The surface in question is a stretch of beta strands, with their adjoining loops, on a cupin domain protein from Gimesia. The partner meant to cover it is a 68-residue minibinder. Every structure and binding effect described here comes from computation, and none has been measured.

Target sequence: MDKEPQPLSDASHLYEVERTQFHAQRPGFRIIELQISPTQSVPWHYHNHIQDTFYVIEGALKIYVQDPEEEITLAAGETFSVRPRRPHLVTNAGTTSTTFLVLQGIGEYDFVPLNEHGQ

Starting binder: MIVRDEINLSGLNLVLEFDEETGRYPGFSAYVDGKRYEKRIDPSDDLSDDDRVDAILQFLIDFLKANR

Modelled complex:
Amino acid sequence: MDKEPQPLSDASHLYEVERTQFHAQRPGFRIIELQISPTQSVPWHYHNHIQDTFYVIEGALKIYVQDPEEEITLAAGETFSVRPRRPHLVTNAGTTSTTFLVLQGIGEYDFVPLNEHGQ
Amino acid sequence: MIVRDEINLSGLNLVLEFDEETGRYPGFSAYVDGKRYEKRIDPSDDLSDDDRVDAILQFLIDFLKANR
């Protein structure tokens, strides 16, 4: 299959997390709390219109980003933002569950899945 | 019409205001240890939608870091 990836409006079927909680969900703006185990991740993807901002509540995140390549580790209280169209992979950097916020917006939400190499 | 989302995060009570008529977030308020804080995101600024998102997100992040 040599086709460009298709944007999705709902990505909840593509990965598993321990817990999801929406704190705000308005046109063009979402605040989501996620909890992931040490083996769970949000797989490689990008968004066409929205920026993701991550804020760690408890635990630690390791975020891999492309265009350009970066590797970011976030401890509790730290943040990192991913601008639109930058591929990224969000993983748990620790040995216990990590709880974090994803602040998303403004713009139409989409999720463009990528392969295991971010392509 | 202004609608309000209440968000409870580890002892912080946040209220995010949303104006359904303009599609903008004119305000943000919070209670921390019984004290009330209020911040307005100025809707009259000549900002692109992306710049408004960045301003809202940066304000919320700064508030969360300061009041964690």

What happens with isoleucine in place of the binder's Leu9? This position is on the first strand, and its contacts are unknown because the starting design cannot be placed reliably on the target.

Prediction: The swap is expected to enhance affinity, and the variant becomes the best design so far. Ile9 rests against the target's His23 and Leu101. Its branch near the backbone suits a strand and may help settle the fit.

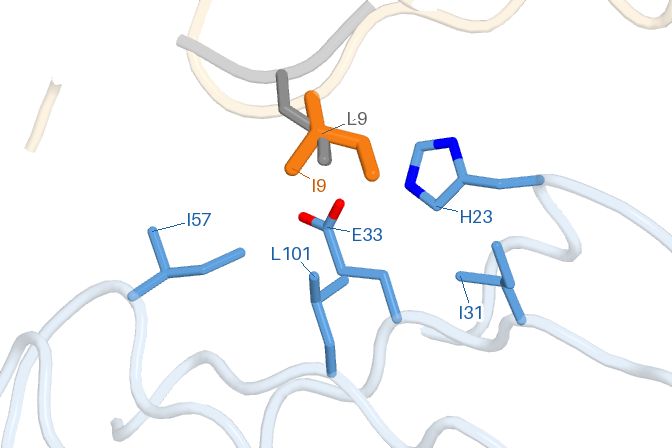
Isoleucine in place of Leu9 near the target's His23 and Leu101, with the old side chain gray, the new one orange and target residues blue. Each close-up shows one of several predicted models, with close polar atoms joined by dashes; the text follows the consensus of the predictions, so the two can differ.

What about methionine in place of both Val3 and Leu16? Val3, on the first strand, grazes the target's Arg26, while Leu16, on the second, grazes its Ile31.

Prediction: Affinity is expected to stay about the same, so neither swap is kept. Met16 lies against the target's Phe29, but Met3 still only brushes Arg26, and the binder's Ile61 loses the target's Thr79. Gains and losses may cancel.

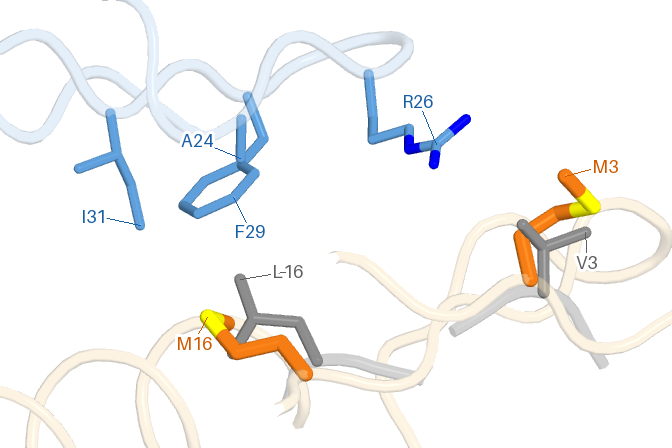
Methionine in place of Val3 and Leu16, with the target's Arg26, Phe29 and Ile31.

How does tryptophan fare in place of Val3, which only skims the target's Arg26?

Prediction: Little change in affinity is expected, and valine stays. Trp3 makes fuller contact with Arg26, a common partner for aromatic rings, but that extra contact seems to count for little.

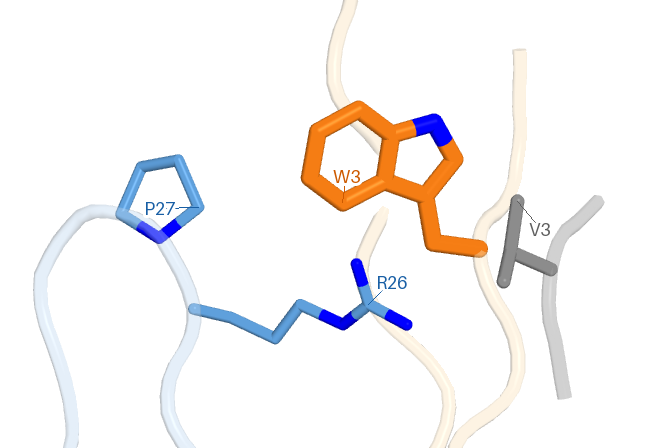
Tryptophan in place of Val3, beside the target's Arg26 and Pro27.

What follows from phenylalanine in place of Ser10, together with leucine in place of Ile56? Ser10, in a loop, lightly touches the target's Ile57. Ile56, on the helix, leans on its Phe29.

Prediction: The pair is expected to reduce affinity and is dropped. Phe10 settles against Ile57, and the binder's Asp5 and Ile7 reach the target's Arg26 and Ala24, but Leu56 holds no lasting contact. Losing Phe29 there could be the cost, though either swap may be responsible.

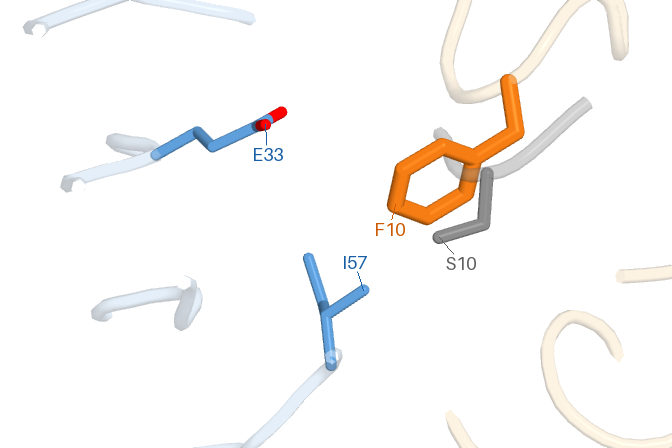
Phenylalanine in place of Ser10, near the target's Glu33 and Ile57.

What does aspartate do in place of the binder's Leu57, a helix residue lying against the target's Phe29 and Leu103?

Prediction: Expected affinity is roughly unchanged, so leucine remains. Asp57 leaves Phe29, keeps Leu103 and hydrogen bonds to the target's Thr53. The binder's Asp54 also forms a salt bridge with the target's Arg83, and its Phe18 meets Pro27. These additions may offset the lost hydrophobic contact.

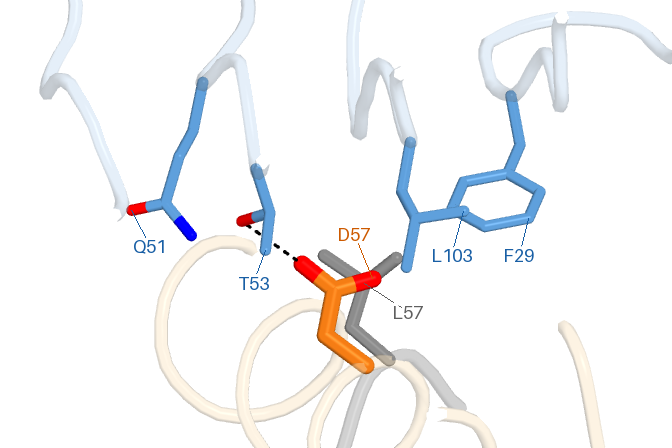
Aspartate in place of Leu57, among the target's Phe29, Thr53 and Leu103.

What comes of methionine in place of Ile7 and glutamate in place of Asp50? Ile7, on the first strand, sits against the target's His23, and Asp50, on the helix, just reaches its Ile106.

Prediction: This variant is expected to enhance affinity greatly, and both swaps carry forward. Each new residue touches the same partner as before, while the binder's Phe18 gains the target's Pro27. The contacts explain little of so large a gain, and this variant alone cannot divide the credit.

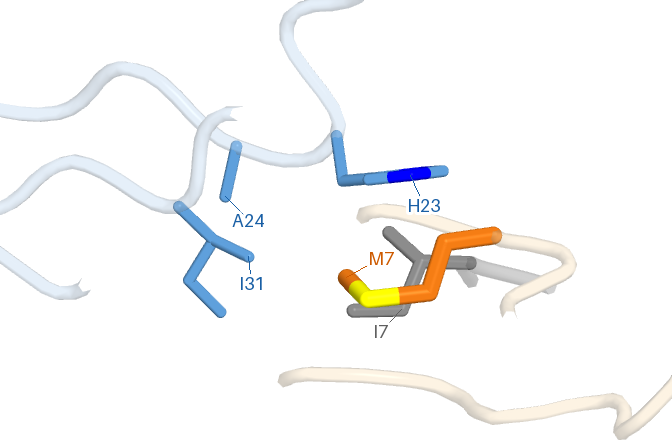
Methionine in place of Ile7, with the target's His23, Ala24 and Ile31.

How about valine in place of Tyr25, with phenylalanine in place of Glu50? Tyr25, in a loop, contacts the target's Arg26 and Phe29, and Glu50 brushes its Ile106.

Prediction: Together they are expected to reduce affinity, and neither is kept. Val25 retains only Phe29, Phe50 meets the target's Gln51, and the binder shifts. Its helix gains contact with Ile106, but Val53 trades Phe29 for Leu103, Leu57 leaves Phe29 and Ile61 leaves Leu103. The rearranged hydrophobic contacts probably fit less well.

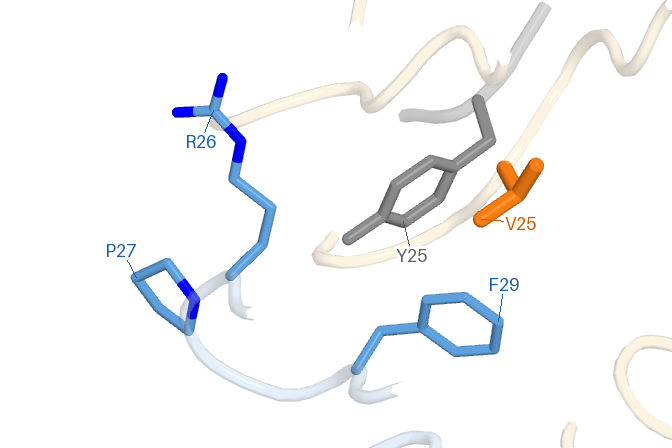
Valine in place of Tyr25, beside the target's Arg26, Pro27 and Phe29.

What happens at the binder's tail with phenylalanine in place of Arg68, which lies along the target's Ala76 and Gly77?

Prediction: A large reduction in affinity is expected, so arginine stays. Phe68 finds no stable contact with the target. A long, flexible side chain with a polar tip probably follows this exposed turn better than a rigid ring can.

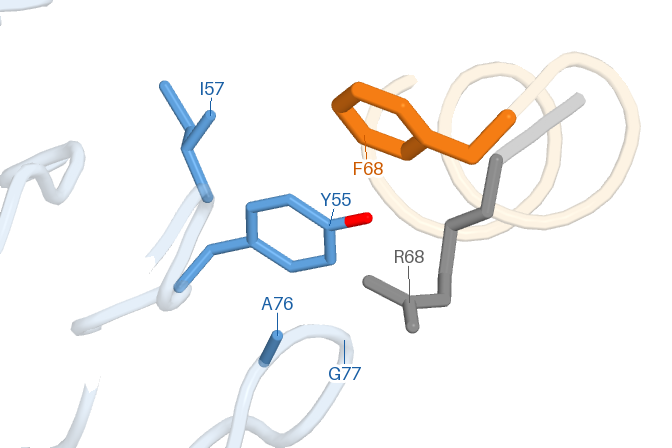
Phenylalanine in place of Arg68, near the target's Tyr55, Ala76 and Gly77.

What is the effect of leucine in place of Met7 and tyrosine in place of Ile61? Met7 contacts the target's His23, while Ile61, on the helix, sits against its Thr79 and Leu103.

Prediction: The combination is expected to reduce affinity sharply and is discarded. The binder no longer has a dependable modelled position. Tyrosine may crowd the helix against the target, or leucine may fit poorly at His23, but the two effects cannot be separated.

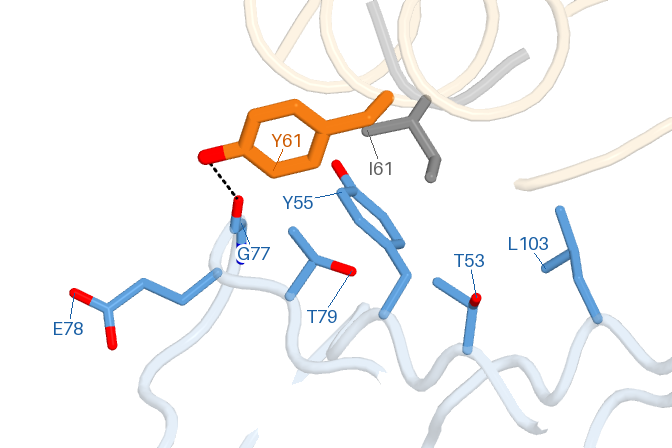
Tyrosine in place of Ile61, with the target's Tyr55, Thr79 and Leu103.

What about reversing a charge, with lysine in place of Asp49? This helix residue makes glancing contact with the target's Ile106.

Prediction: Affinity is expected to fall steeply, and aspartate is retained. Lys49 has no persistent target contact, although the binder's Glu50 closes in on Ile106. The contacts leave the size of the loss unexplained. An acid near the start of a helix often stabilizes it, which may matter here.

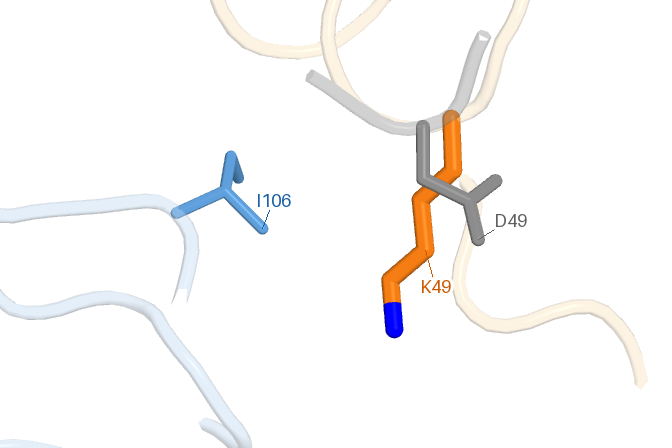
Lysine in place of Asp49, near the target's Ile106.

What if aspartate returns in place of Glu50, which only grazes the target's Ile106?

Prediction: The reversal is expected to reduce affinity, so glutamate stays. Asp50 grazes Ile106 too, so the contacts offer no explanation. The result suggests that Glu50 contributed to the earlier paired gain, perhaps because glutamate favors a helix more than aspartate does.

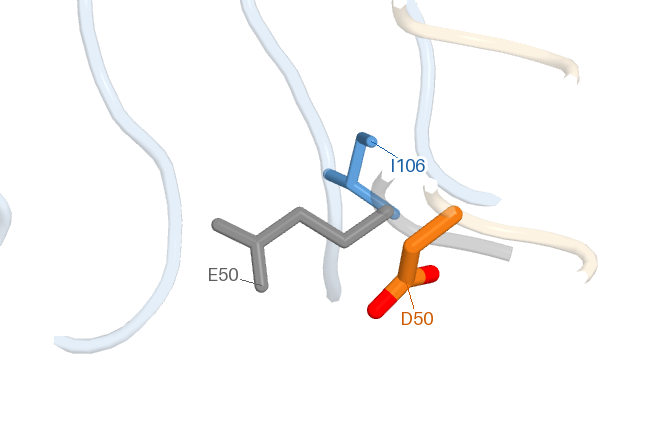
Aspartate in place of Glu50, near the target's Ile106.

How does phenylalanine do in place of Met7, against the target's His23?

Prediction: No appreciable change in affinity is expected, and methionine is kept. Phe7 holds His23 and extends to the target's Ile31, while the binder's Val3 loses Arg26. There seems to be room for a ring, with no net benefit.

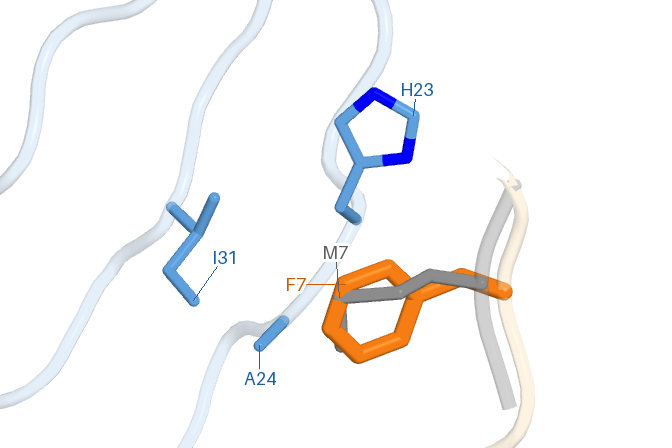
Phenylalanine in place of Met7, with the target's His23, Ala24 and Ile31.

What does isoleucine bring in place of Ser10, the loop residue that skims the target's Ile57?

Prediction: It is expected to reduce affinity and is set aside. Ile10 presses against Ile57, and the binder's Val53 gains the target's Gly105. Both variants with a bulky hydrophobe here add contact yet fare worse, so the loop may need a small or polar residue to keep its shape.

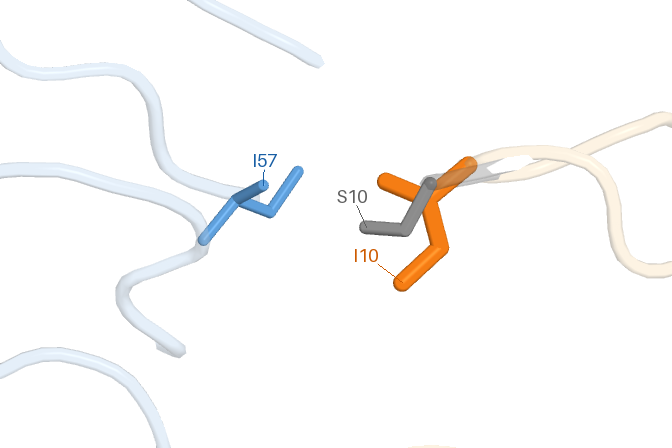
Isoleucine in place of Ser10, beside the target's Ile57.

What results from histidine in place of Leu57 and glutamine in place of Lys65? Both are on the helix, where Leu57 contacts the target's Phe29 and Leu103, and Lys65 its Tyr55.

Prediction: The pair is expected to enhance affinity and joins the best design so far. His57 keeps both partners and adds the target's Gln104. Gln65 keeps Tyr55 and hydrogen bonds to the backbone of Gly77. The binder's Glu50 and Ile56 engage Ile106 and Phe29, while its Ile61 loses Thr79. Adding polar groups without giving up packing may be what helps, though neither swap can be credited alone.

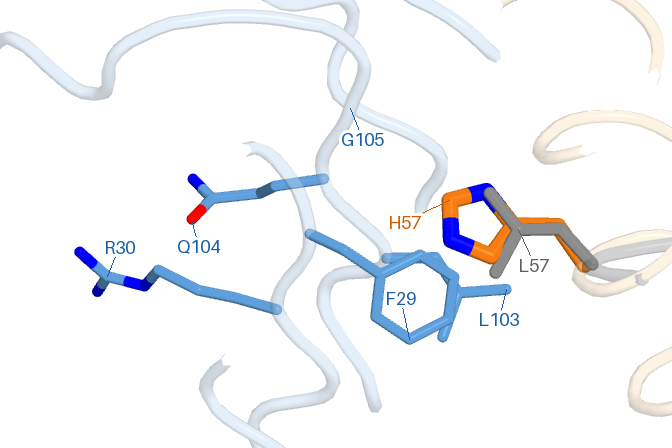
Histidine in place of Leu57, among the target's Phe29, Leu103 and Gln104.

What happens with phenylalanine in place of Tyr25? The tyrosine now lies against the target's Arg26 and Phe29 and hydrogen bonds to the backbone of its Pro27.

Prediction: Removing the hydroxyl is expected to enhance affinity, and the swap carries forward. Phe25 gives up the hydrogen bond but keeps Arg26 and Phe29, and the binder's Asp49 settles onto Ile106. The ring seems to be what counts, and the bond may not have repaid the cost of pulling the hydroxyl out of water.

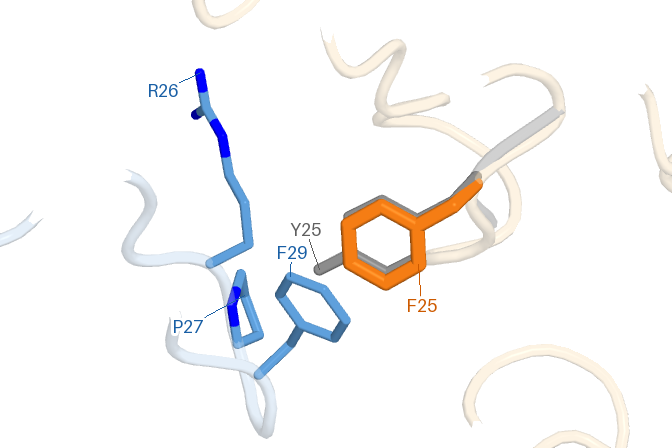
Phenylalanine in place of Tyr25, beside the target's Arg26, Pro27 and Phe29.

What if isoleucine goes back in place of Met7, which still rests on the target's His23?

Prediction: This is expected to reduce affinity greatly, so methionine remains. Ile7 still meets His23, and the binder's Asn8 adds a backbone hydrogen bond to it, but Phe18 loses the target's Pro27 and Leu60 loses its Ile31. Methionine and phenylalanine both reach farther and lack isoleucine's early branch, which may let the rest of the binder seat properly.

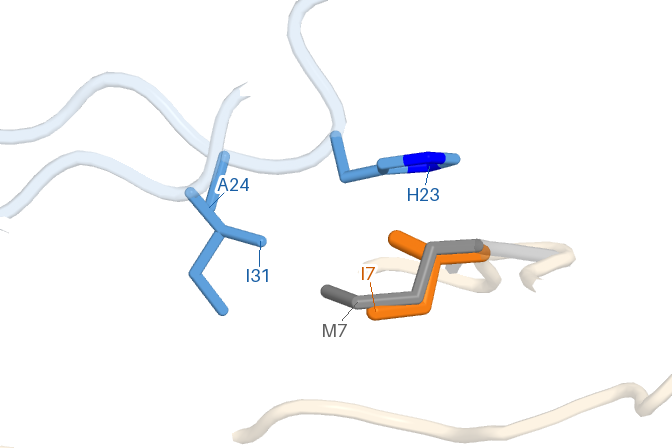
Isoleucine in place of Met7, with the target's His23, Ala24 and Ile31.

How do phenylalanine in place of Met7 and lysine in place of Asp49 behave together? The old residues lie against the target's His23 and Ile106, respectively.

Prediction: Expected affinity drops sharply, and neither swap is kept. Phe7 holds His23, Lys49 only brushes Ile106, and the binder's Arg68 loses its hydrogen bond to the backbone of the target's Ala76. Lysine is the likelier cause, since on an earlier design it was costly alone while Phe7 was neutral.

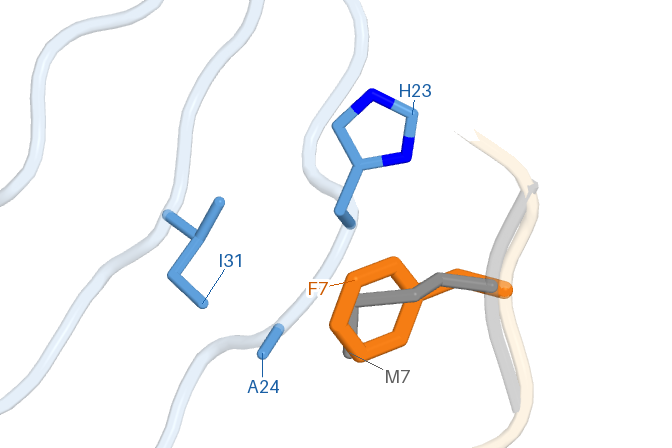
Phenylalanine in place of Met7, near the target's His23, Ala24 and Ile31.

The best design overall carries Met7, Ile9, Phe25, Glu50, His57 and Gln65. It is predicted to bind far better than the start, with a confidently modelled interface.

Final binder: MIVRDEMNISGLNLVLEFDEETGRFPGFSAYVDGKRYEKRIDPSDDLSDEDRVDAIHQFLIDFLQANR

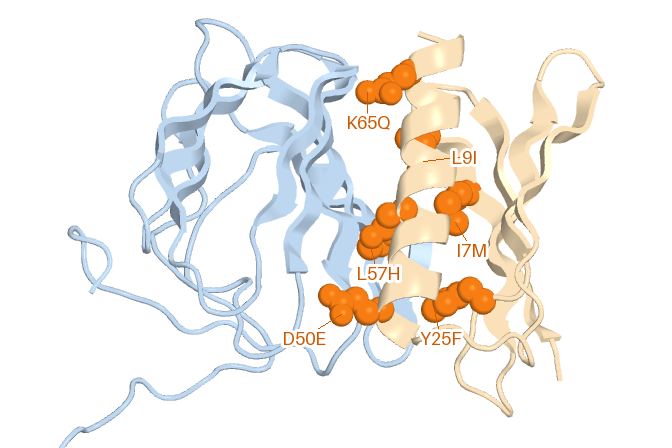
The final complex, with the target pale blue, the binder pale orange and the side chains that differ from the start as orange spheres.

For this target, the predictions favor a largely hydrophobic interface with polar edges. On the binder's first strand, that means a long side chain such as methionine at 7 against the target's His23, and isoleucine at 9 against His23 and Leu101. Nearby, the binder's Asp5 forms a salt bridge with the target's Arg26, and the rings of its Phe18 and Phe25 cover the stretch from Arg26 to Phe29.

Along the helix, the favored design lays Val53, Ile56 and His57 on the target's Phe29, and the aliphatic Leu60, Ile61 and Leu64 across its Ile31, Leu103 and Tyr55. At one end it has acids at 49 and 50, with glutamate preferred at 50. At the other, Gln65 and Arg68 offer hydrogen bonds to the backbone of the target's Gly77 and Ala76.

The predictions argue against isoleucine at 7, bulky hydrophobes at 10, lysine at 49 and phenylalanine at 68. Valine at 25, phenylalanine at 50, leucine at 7 or 56 and tyrosine at 61 are suspect, though each was tried only in a pair. Extra contact alone, as with tryptophan at 3, does not ensure better predicted affinity.